A glycine, the one residue with no side chain, lay amid the largely helical patch of bacterial globin that this nanobody was modelled against. Around it were aliphatic side chains and many acidic ones.

The globin target: MTLPKAQYGQGDATYQAAGKFEGILKLVVAFYGYMDTLPEAQHIRAMHPKDLELSIDKLACFLSGWMGGPRLYREKYGVIAIPSAHSHLNIGSAERDAWLMCMEKALADQDYSTDLQGYLLKQLAVPAERCRNLD

The starting nanobody: EVQLVESGGGVVQPGGSLRLSCAASGFTLSEYPMYWYRQAAGIERELIAAIAPSGVTYYVDSVKGRFTISRDNSENTMYLQMNSLRAEDTGLYYCATILRVGGGPKPTYWGQGTLVTVSS

Backbone model:
Amino acid sequence: MTLPKAQYGQGDATYQAAGKFEGILKLVVAFYGYMDTLPEAQHIRAMHPKDLELSIDKLACFLSGWMGGPRLYREKYGVIAIPSAHSHLNIGSAERDAWLMCMEKALADQDYSTDLQGYLLKQLAVPAERCRNLD
Amino acid sequence: EVQLVESGGGVVQPGGSLRLSCAASGFTLSEYPMYWYRQAAGIERELIAAIAPSGVTYYVDSVKGRFTISRDNSENTMYLQMNSLRAEDTGLYYCATILRVGGGPKPTYWGQGTLVTVSS
């Protein structure tokens, strides 16, 4: 069942529309697949370990809570402040944009409505910008 | 058109191994994320493993270290190598992918499944 756009961001509605944790995992696997291959993502890929399995699990767990689902990141990995967790990295506009490009392509790979894709991309631009620390 | 056909299931003792195959037709398997699911009797299918086009893999904790996804692009086939099998691994195993066939959301395509029975 696909929820109307006006309900996204209320309770766990976004989490349910994304397909719960399983759907989020599928999204994140696709996302890191694009980061691994797109030339524009070369710099952000280099900021990650060679083996992306932990990165996939961390992002999927974070997105669960972020979308109003279970706070899996807190349960498994502890509390995180996203800007300070990235403060040691050189994240400029090109890196933010590459991150969002990977996410846009991954969203398009999923069984998601265009309304859900647009909502998620718009909302994820906020934490992506908050990680930017260079002009 | 788009088809996924699983094979390689069977009966095996605990601790044994099986290799499942997922033969794809109607699309190039290596261009899309591919997934393995399993379904035990009376419960919903669960995602257990995934592989991205780049070769990036993910496994749920219950199978990590025991199961391995691989692909043979020349045969347009994905595999799941299952080692150290346990009774709780018994179930119907499906491969799946998501493809756009037209406008709107991309539907999920499923195979018909292959049965794995782990019994002592």
């Amino acid at each position: 069942m696909t929820l109307p756009k006006a309900q996204y961001g209320q309770g766990d509605a976004t989490y349910q529309a994304a397909g719960k944790f399983e759907g989020i995992l599928k999204l994140v696997v696709a996302f890191y697949g694009y980061m691994d291959t797109l030339p524009e993502a070369q710099h952000i890929r280099a900021m990650h370990p060679k083996d992306l399995e932990l990165s996939i699990d961390k992002l999927a767990c974070f997105l669960s809570g972020w979308m109003g689902g279970p706070r899996l990141y807190r349960e498994k990995y502890g509390v995180i402040a996203i800007p300070s967790a990235h403060s040691h990295l050189n994240i400029g506009s090109a890196e933010r944009d590459a991150w969002l490009m990977c996410m846009e392509k991954a969203l398009a790979d999923q069984d998601y409505s265009t309304d859900l894709q647009g909502y998620l991309l718009k909302q994820l631009a906020v934490p992506a910008e908050r990680c930017r620390n260079l002009d | 058109e788009v088809q996924l056909v699983e094979s390689g299931g069977g009966v095996v003792q605990p601790g044994g191994s099986l290799r499942l195959s997922c033969a794809a037709s109607g699309f190039t398997l290596s261009e899309y994320p591919m997934y393995w699911y399993r379904q035990a009797a009376g419960i919903e299918r669960e995602l257990i493993a995934a592989i991205a086009p780049s070769g990036v893999t993910y496994y749920v904790d219950s199978v990590k270290g025991r199961f391995t996804i691989s692909r043979d692009n020349s045969e347009n086939t994905m595999y799941l190598q299952m080692n150290s099998l346990r009774a709780e691994d018994t179930g119907l195993y499906y491969c799946a992918t998501i493809l756009r066939v037209g406008g709107g959301p991309k539907p999920t395509y499923w195979g018909q499944g292959t049965l794995v029975t782990v019994s002592s």

Every structure and outcome here was computed, and none comes from a binding experiment. Numbering runs sequentially along each chain and follows no antibody scheme.

At the start, the binder's CDR2 lay against the target's L25, V29, D36, L52, I56 and D57, while CDR3 reached the stretch from A108 to Y112. Framework residues took part too, with binder Y37 hydrogen bonding to target E22 and K26. Each design was compared with the best so far, the incumbent.

## Design 1: K106I

In CDR3, K106 formed a salt bridge with target D109 and a hydrogen bond to the backbone of A108, resting against both residues. With K106I, the modelled interface deteriorated sharply, and the edit was dropped. No reliable binding pose emerged. Isoleucine offers neither a charge nor a side-chain donor, so the loop probably lost an anchor.

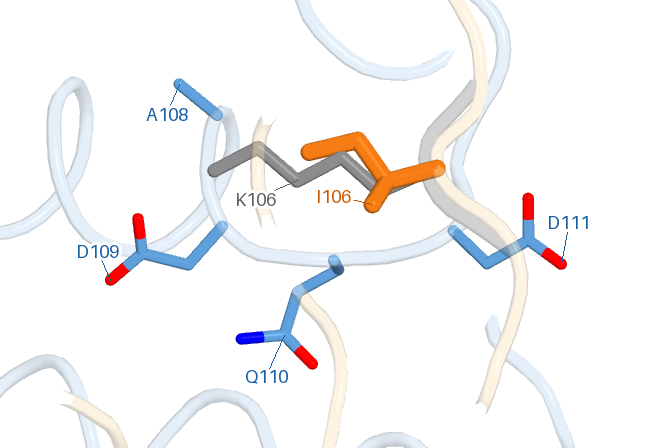
K106I is shown with the old side chain in gray, the new one in orange, and target A108, D109, Q110 and D111 in blue. Here and below, any dashes link polar atoms that lie close in one sampled model; the description keeps to bonds found in a majority of the models.

## Design 2: P53A

P53A replaced a CDR2 proline that had no lasting contact with the target. The design outperformed the start in silico and became the incumbent. Alanine made no lasting contact either, but the binder's I98 now leaned on target K26. Removing the proline's backbone constraint may have let the nanobody settle differently.

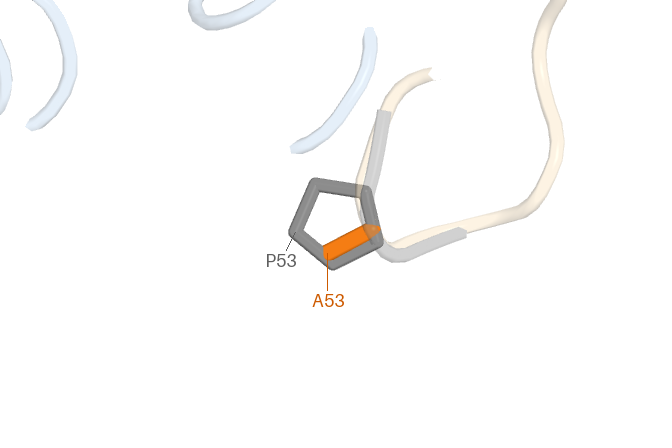
P53A is shown with no target residue near enough to draw.

## Design 3: S54I

Next door in CDR2, S54 lay against target G33 and D36 and hydrogen bonded to the aspartate. S54I made the modelled interaction far weaker, so serine stayed. The nanobody could no longer be placed with confidence. A branched, nonpolar side chain plausibly fitted badly between the helix surface and a carboxylate.

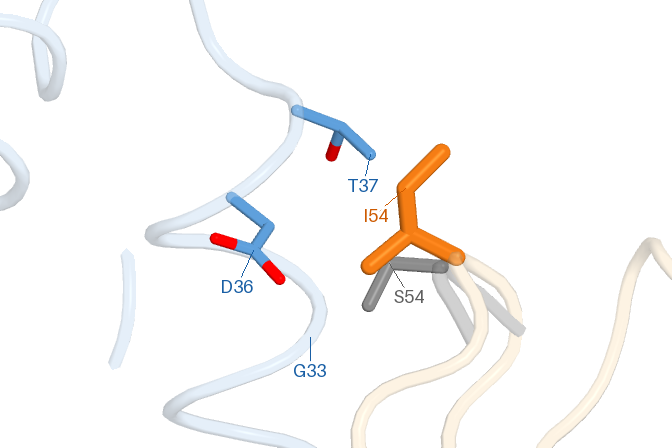
S54I appears beside target G33, D36 and T37.

## Design 4: S54R

S54R put a long, positive side chain in place of the same serine and its contacts with target G33 and D36. The design came out level with the incumbent in silico and was not kept. Arginine gave up those contacts and rested on target T37. Evidently the hydrogen bond was dispensable, and size alone could not explain the isoleucine result. A flexible chain with a polar tip may simply reach clear of the tight spot.

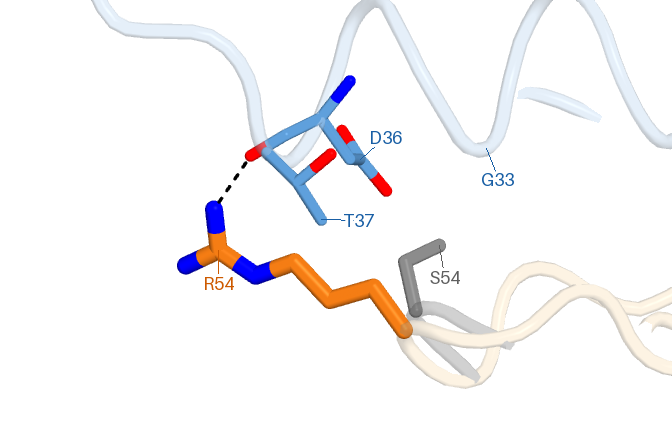
S54R appears beside target G33, D36 and T37.

## Design 5: Y58N

The CDR2 tyrosine Y58 spread across target L25, E53, I56 and D57, with a hydrogen bond to D57. Y58N underperformed by a wide margin in silico and was discarded. It yielded no trustworthy pose. Asparagine can hydrogen bond, but it was probably too small to replace the ring's broad packing.

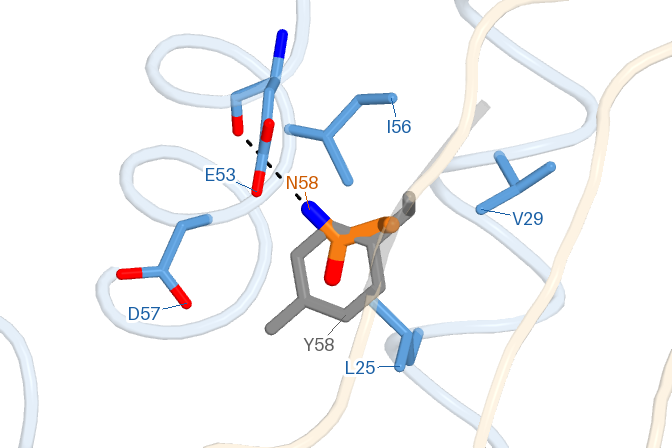
Y58N is drawn among target L25, V29, E53, I56 and D57.

## Design 6: R100K

R100K exchanged one positive residue for another in CDR3, where the arginine only grazed target A108. The modelled interface was essentially unchanged, and the incumbent stood. Lysine found no regular partner, suggesting that the glancing contact had contributed little.

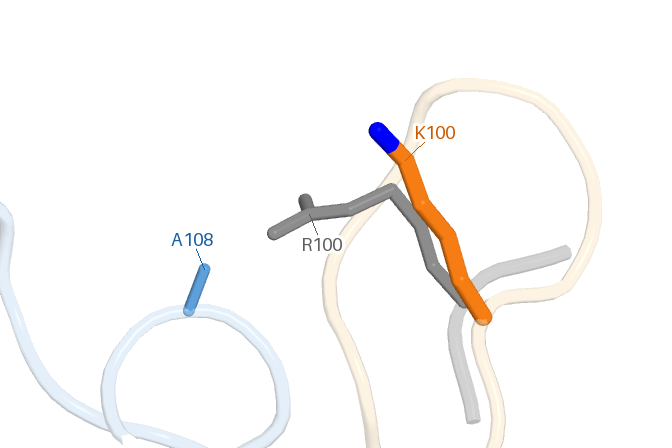
R100K is shown with target A108.

## Design 7: S54L

S54L placed leucine at the CDR2 serine that touched target G33 and hydrogen bonded to D36. The modelled interface deteriorated severely, and serine was again retained. No dependable pose was found. Leucine branches farther from the backbone than isoleucine yet fared similarly, while arginine was tolerated. The likeliest common problem was nonpolar bulk beside the target's D36.

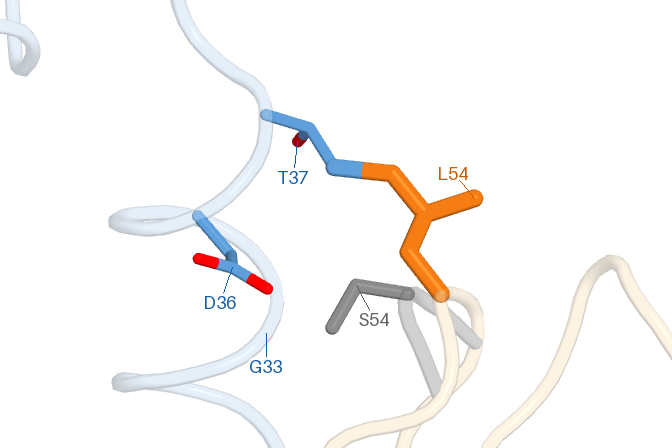
S54L appears beside target G33, D36 and T37.

## Design 8: P107K

P107, in CDR3, just brushed target D111. With P107K the modelled interaction got stronger, and the incumbent became P53A+P107K. The lysine held no steady contact, so direct interactions did not explain the gain. A freer loop, or extra positive charge near an acidic stretch of the target, might have helped.

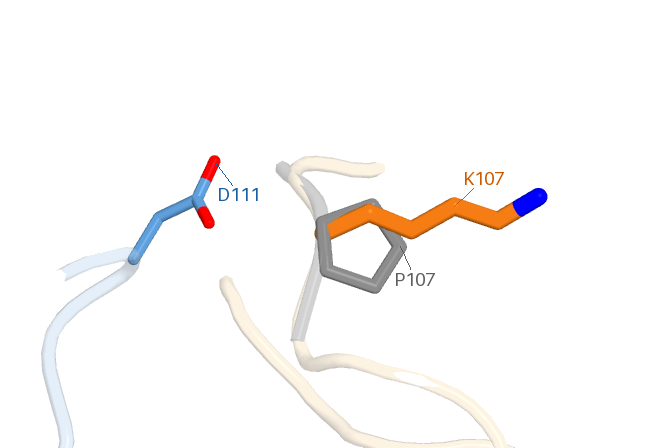
P107K is shown with target D111.

## Design 9: E31R

E31R reversed the charge of a CDR1 residue that had no consistent partner on the target. The modelled interaction got neither stronger nor weaker, and the edit was left behind. Arginine found no partner either. Adding positive charge was apparently not enough in itself, even against this acidic site.

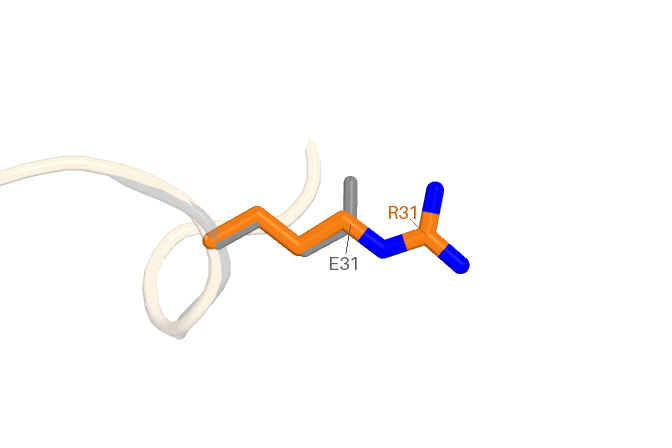
E31R is shown with no target residue close enough to include.

## Design 10: T57K

In CDR2, T57 made only marginal contact with target E53 and I56. T57K roughly matched the incumbent in silico and was not adopted. Lysine skimmed the same residues without forming a salt bridge to the glutamate, perhaps because this position aims its side chain poorly for one.

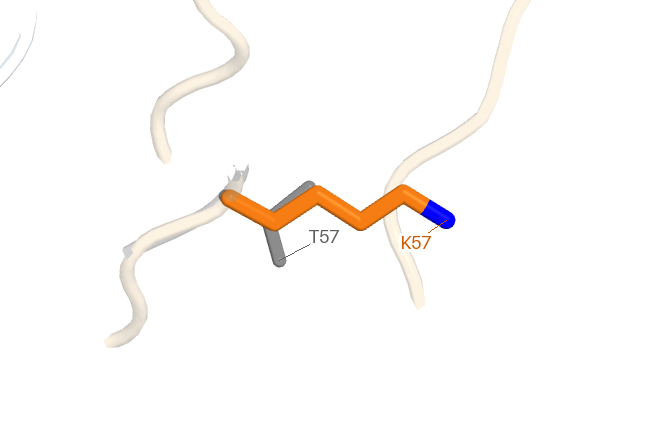
T57K is shown with no target residue within drawing range.

## Design 11: A52M

A52M enlarged a CDR2 alanine that lightly touched target V29 and G33. The modelled interaction became much weaker, so alanine remained. The complex had no convincing pose. Glycine lets a partner come very close to a helix, and there was probably no room for methionine. A light contact need not mean spare space.

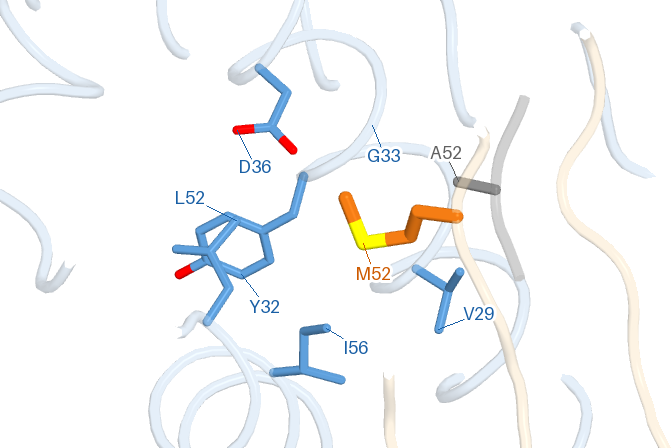
A52M is drawn among target V29, Y32, G33, D36, L52 and I56.

## Design 12: Y58H

In the incumbent, binder Y58 covered target L25, V29, I56 and D57 and hydrogen bonded to D57. With Y58H the modelled interface held about steady, and tyrosine was kept. Histidine preserved that packing, also touched target E53, and hydrogen bonded there instead. Set beside the asparagine result, this suggested that an aromatic ring mattered more than the particular hydrogen-bond partner.

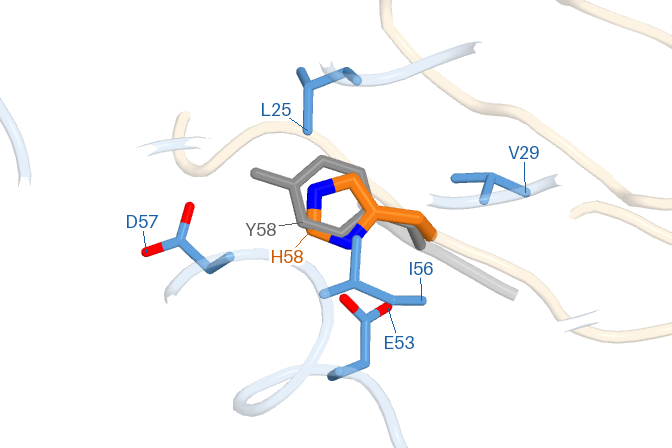
Y58H is drawn among target L25, V29, E53, I56 and D57.

## Design 13: Y35E

Y35E put an acid in place of the CDR1 tyrosine that rested against target K26. The design heavily underperformed the incumbent in silico and was set aside. Its placement on the globin was uncertain. Glutamate can pair with lysine, but it lacks a flat face for lysine's hydrocarbon stem, and it may also have been repelled by nearby target acids such as E22.

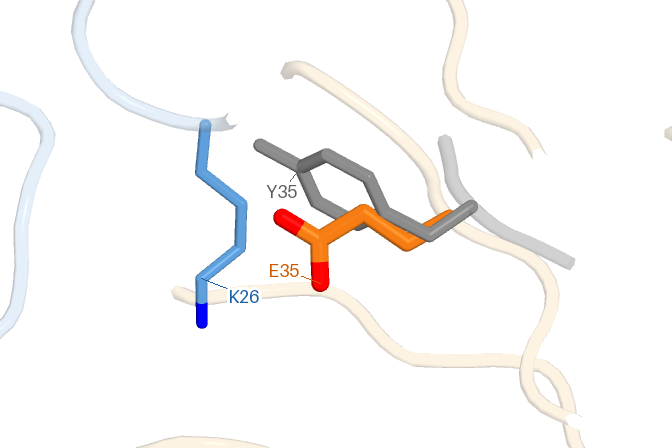
Y35E is shown with target K26.

## Design 14: P33N

The binder's P33, in CDR1, had no persistent contact with the globin. P33N improved the modelled interface greatly and was carried into the incumbent. Asparagine hydrogen bonded to target D109, and elsewhere binder V56 gained packing against target G33. Its amide probably gave CDR1 a hold on the aspartate that binder K106 also engaged, though losing the proline may have contributed.

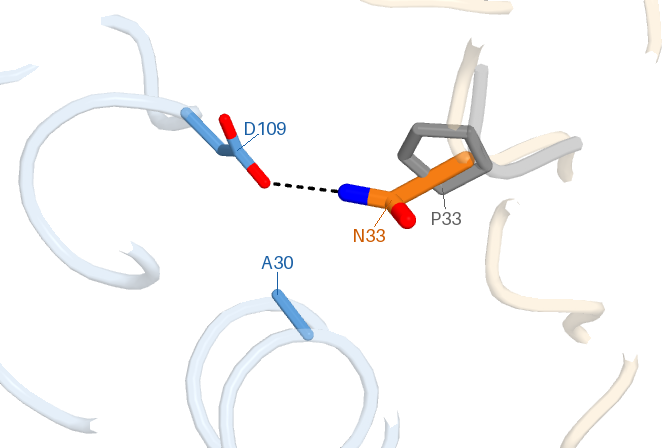
P33N appears beside target A30 and D109.

## Design 15: Y59D

Y59, in CDR2, hydrogen bonded to target E53 through its backbone. Y59D performed on a par with the incumbent in silico and was not taken up. The backbone bond survived, which may explain the tolerance. The new aspartate did sit near the like charge of target E53, binder D61 came close to target D57, and binder K64 lost its packing against E53, all without a clear net cost.

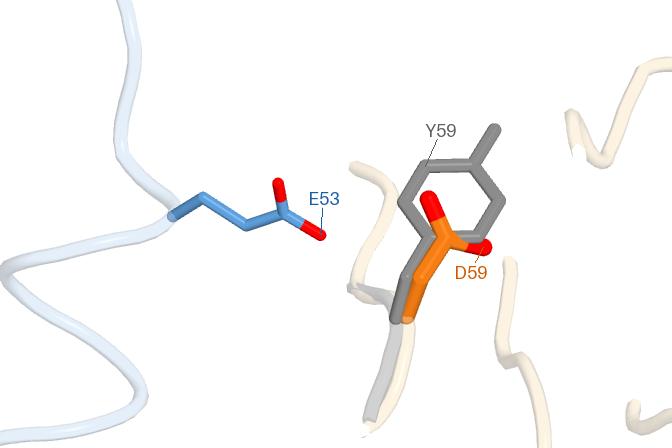
Y59D is shown with target E53.

## The final design and what the globin asked for

The best design was P33N+P53A+P107K. It far outperformed the start in silico, and its interface was predicted with confidence.

Its sequence: EVQLVESGGGVVQPGGSLRLSCAASGFTLSEYNMYWYRQAAGIERELIAAIAASGVTYYVDSVKGRFTISRDNSENTMYLQMNSLRAEDTGLYYCATILRVGGGPKKTYWGQGTLVTVSS

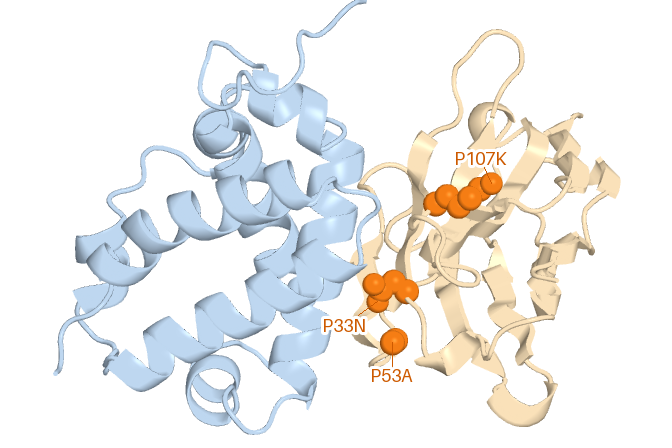
The whole final complex is shown with the target in pale blue, the binder in pale orange, and side chains that differ from the start as orange spheres.

At the target's acidic stretch, the predictions favored well-placed donors and positive charge. Binder N33 and K106 both engaged target D109, while binder T108 hydrogen bonded to D111 and binder I98 lay against Q110 and D111. Alanine at binder position 53 and lysine at 107 were preferred to proline, apparently for indirect reasons.

Along the helices, the predictions favored an aromatic ring at binder position 58, either tyrosine or histidine, over target L25, V29 and I56, and tyrosine at 35 against target K26. Facing the target's G33, they favored a small residue at binder position 52 and a polar one at 54. The framework's Y37, L47, D61 and K64 also made contacts, but were never varied.

The changes to avoid, by these predictions, were bulk at binder position 52, branched nonpolar side chains at 54, trading the rings at 35 or 58 for smaller polar groups, and a nonpolar replacement for K106. New positive charges at 31 and 57 brought no predicted benefit, whereas the largest gain came with a neutral amide that reached a target carboxylate.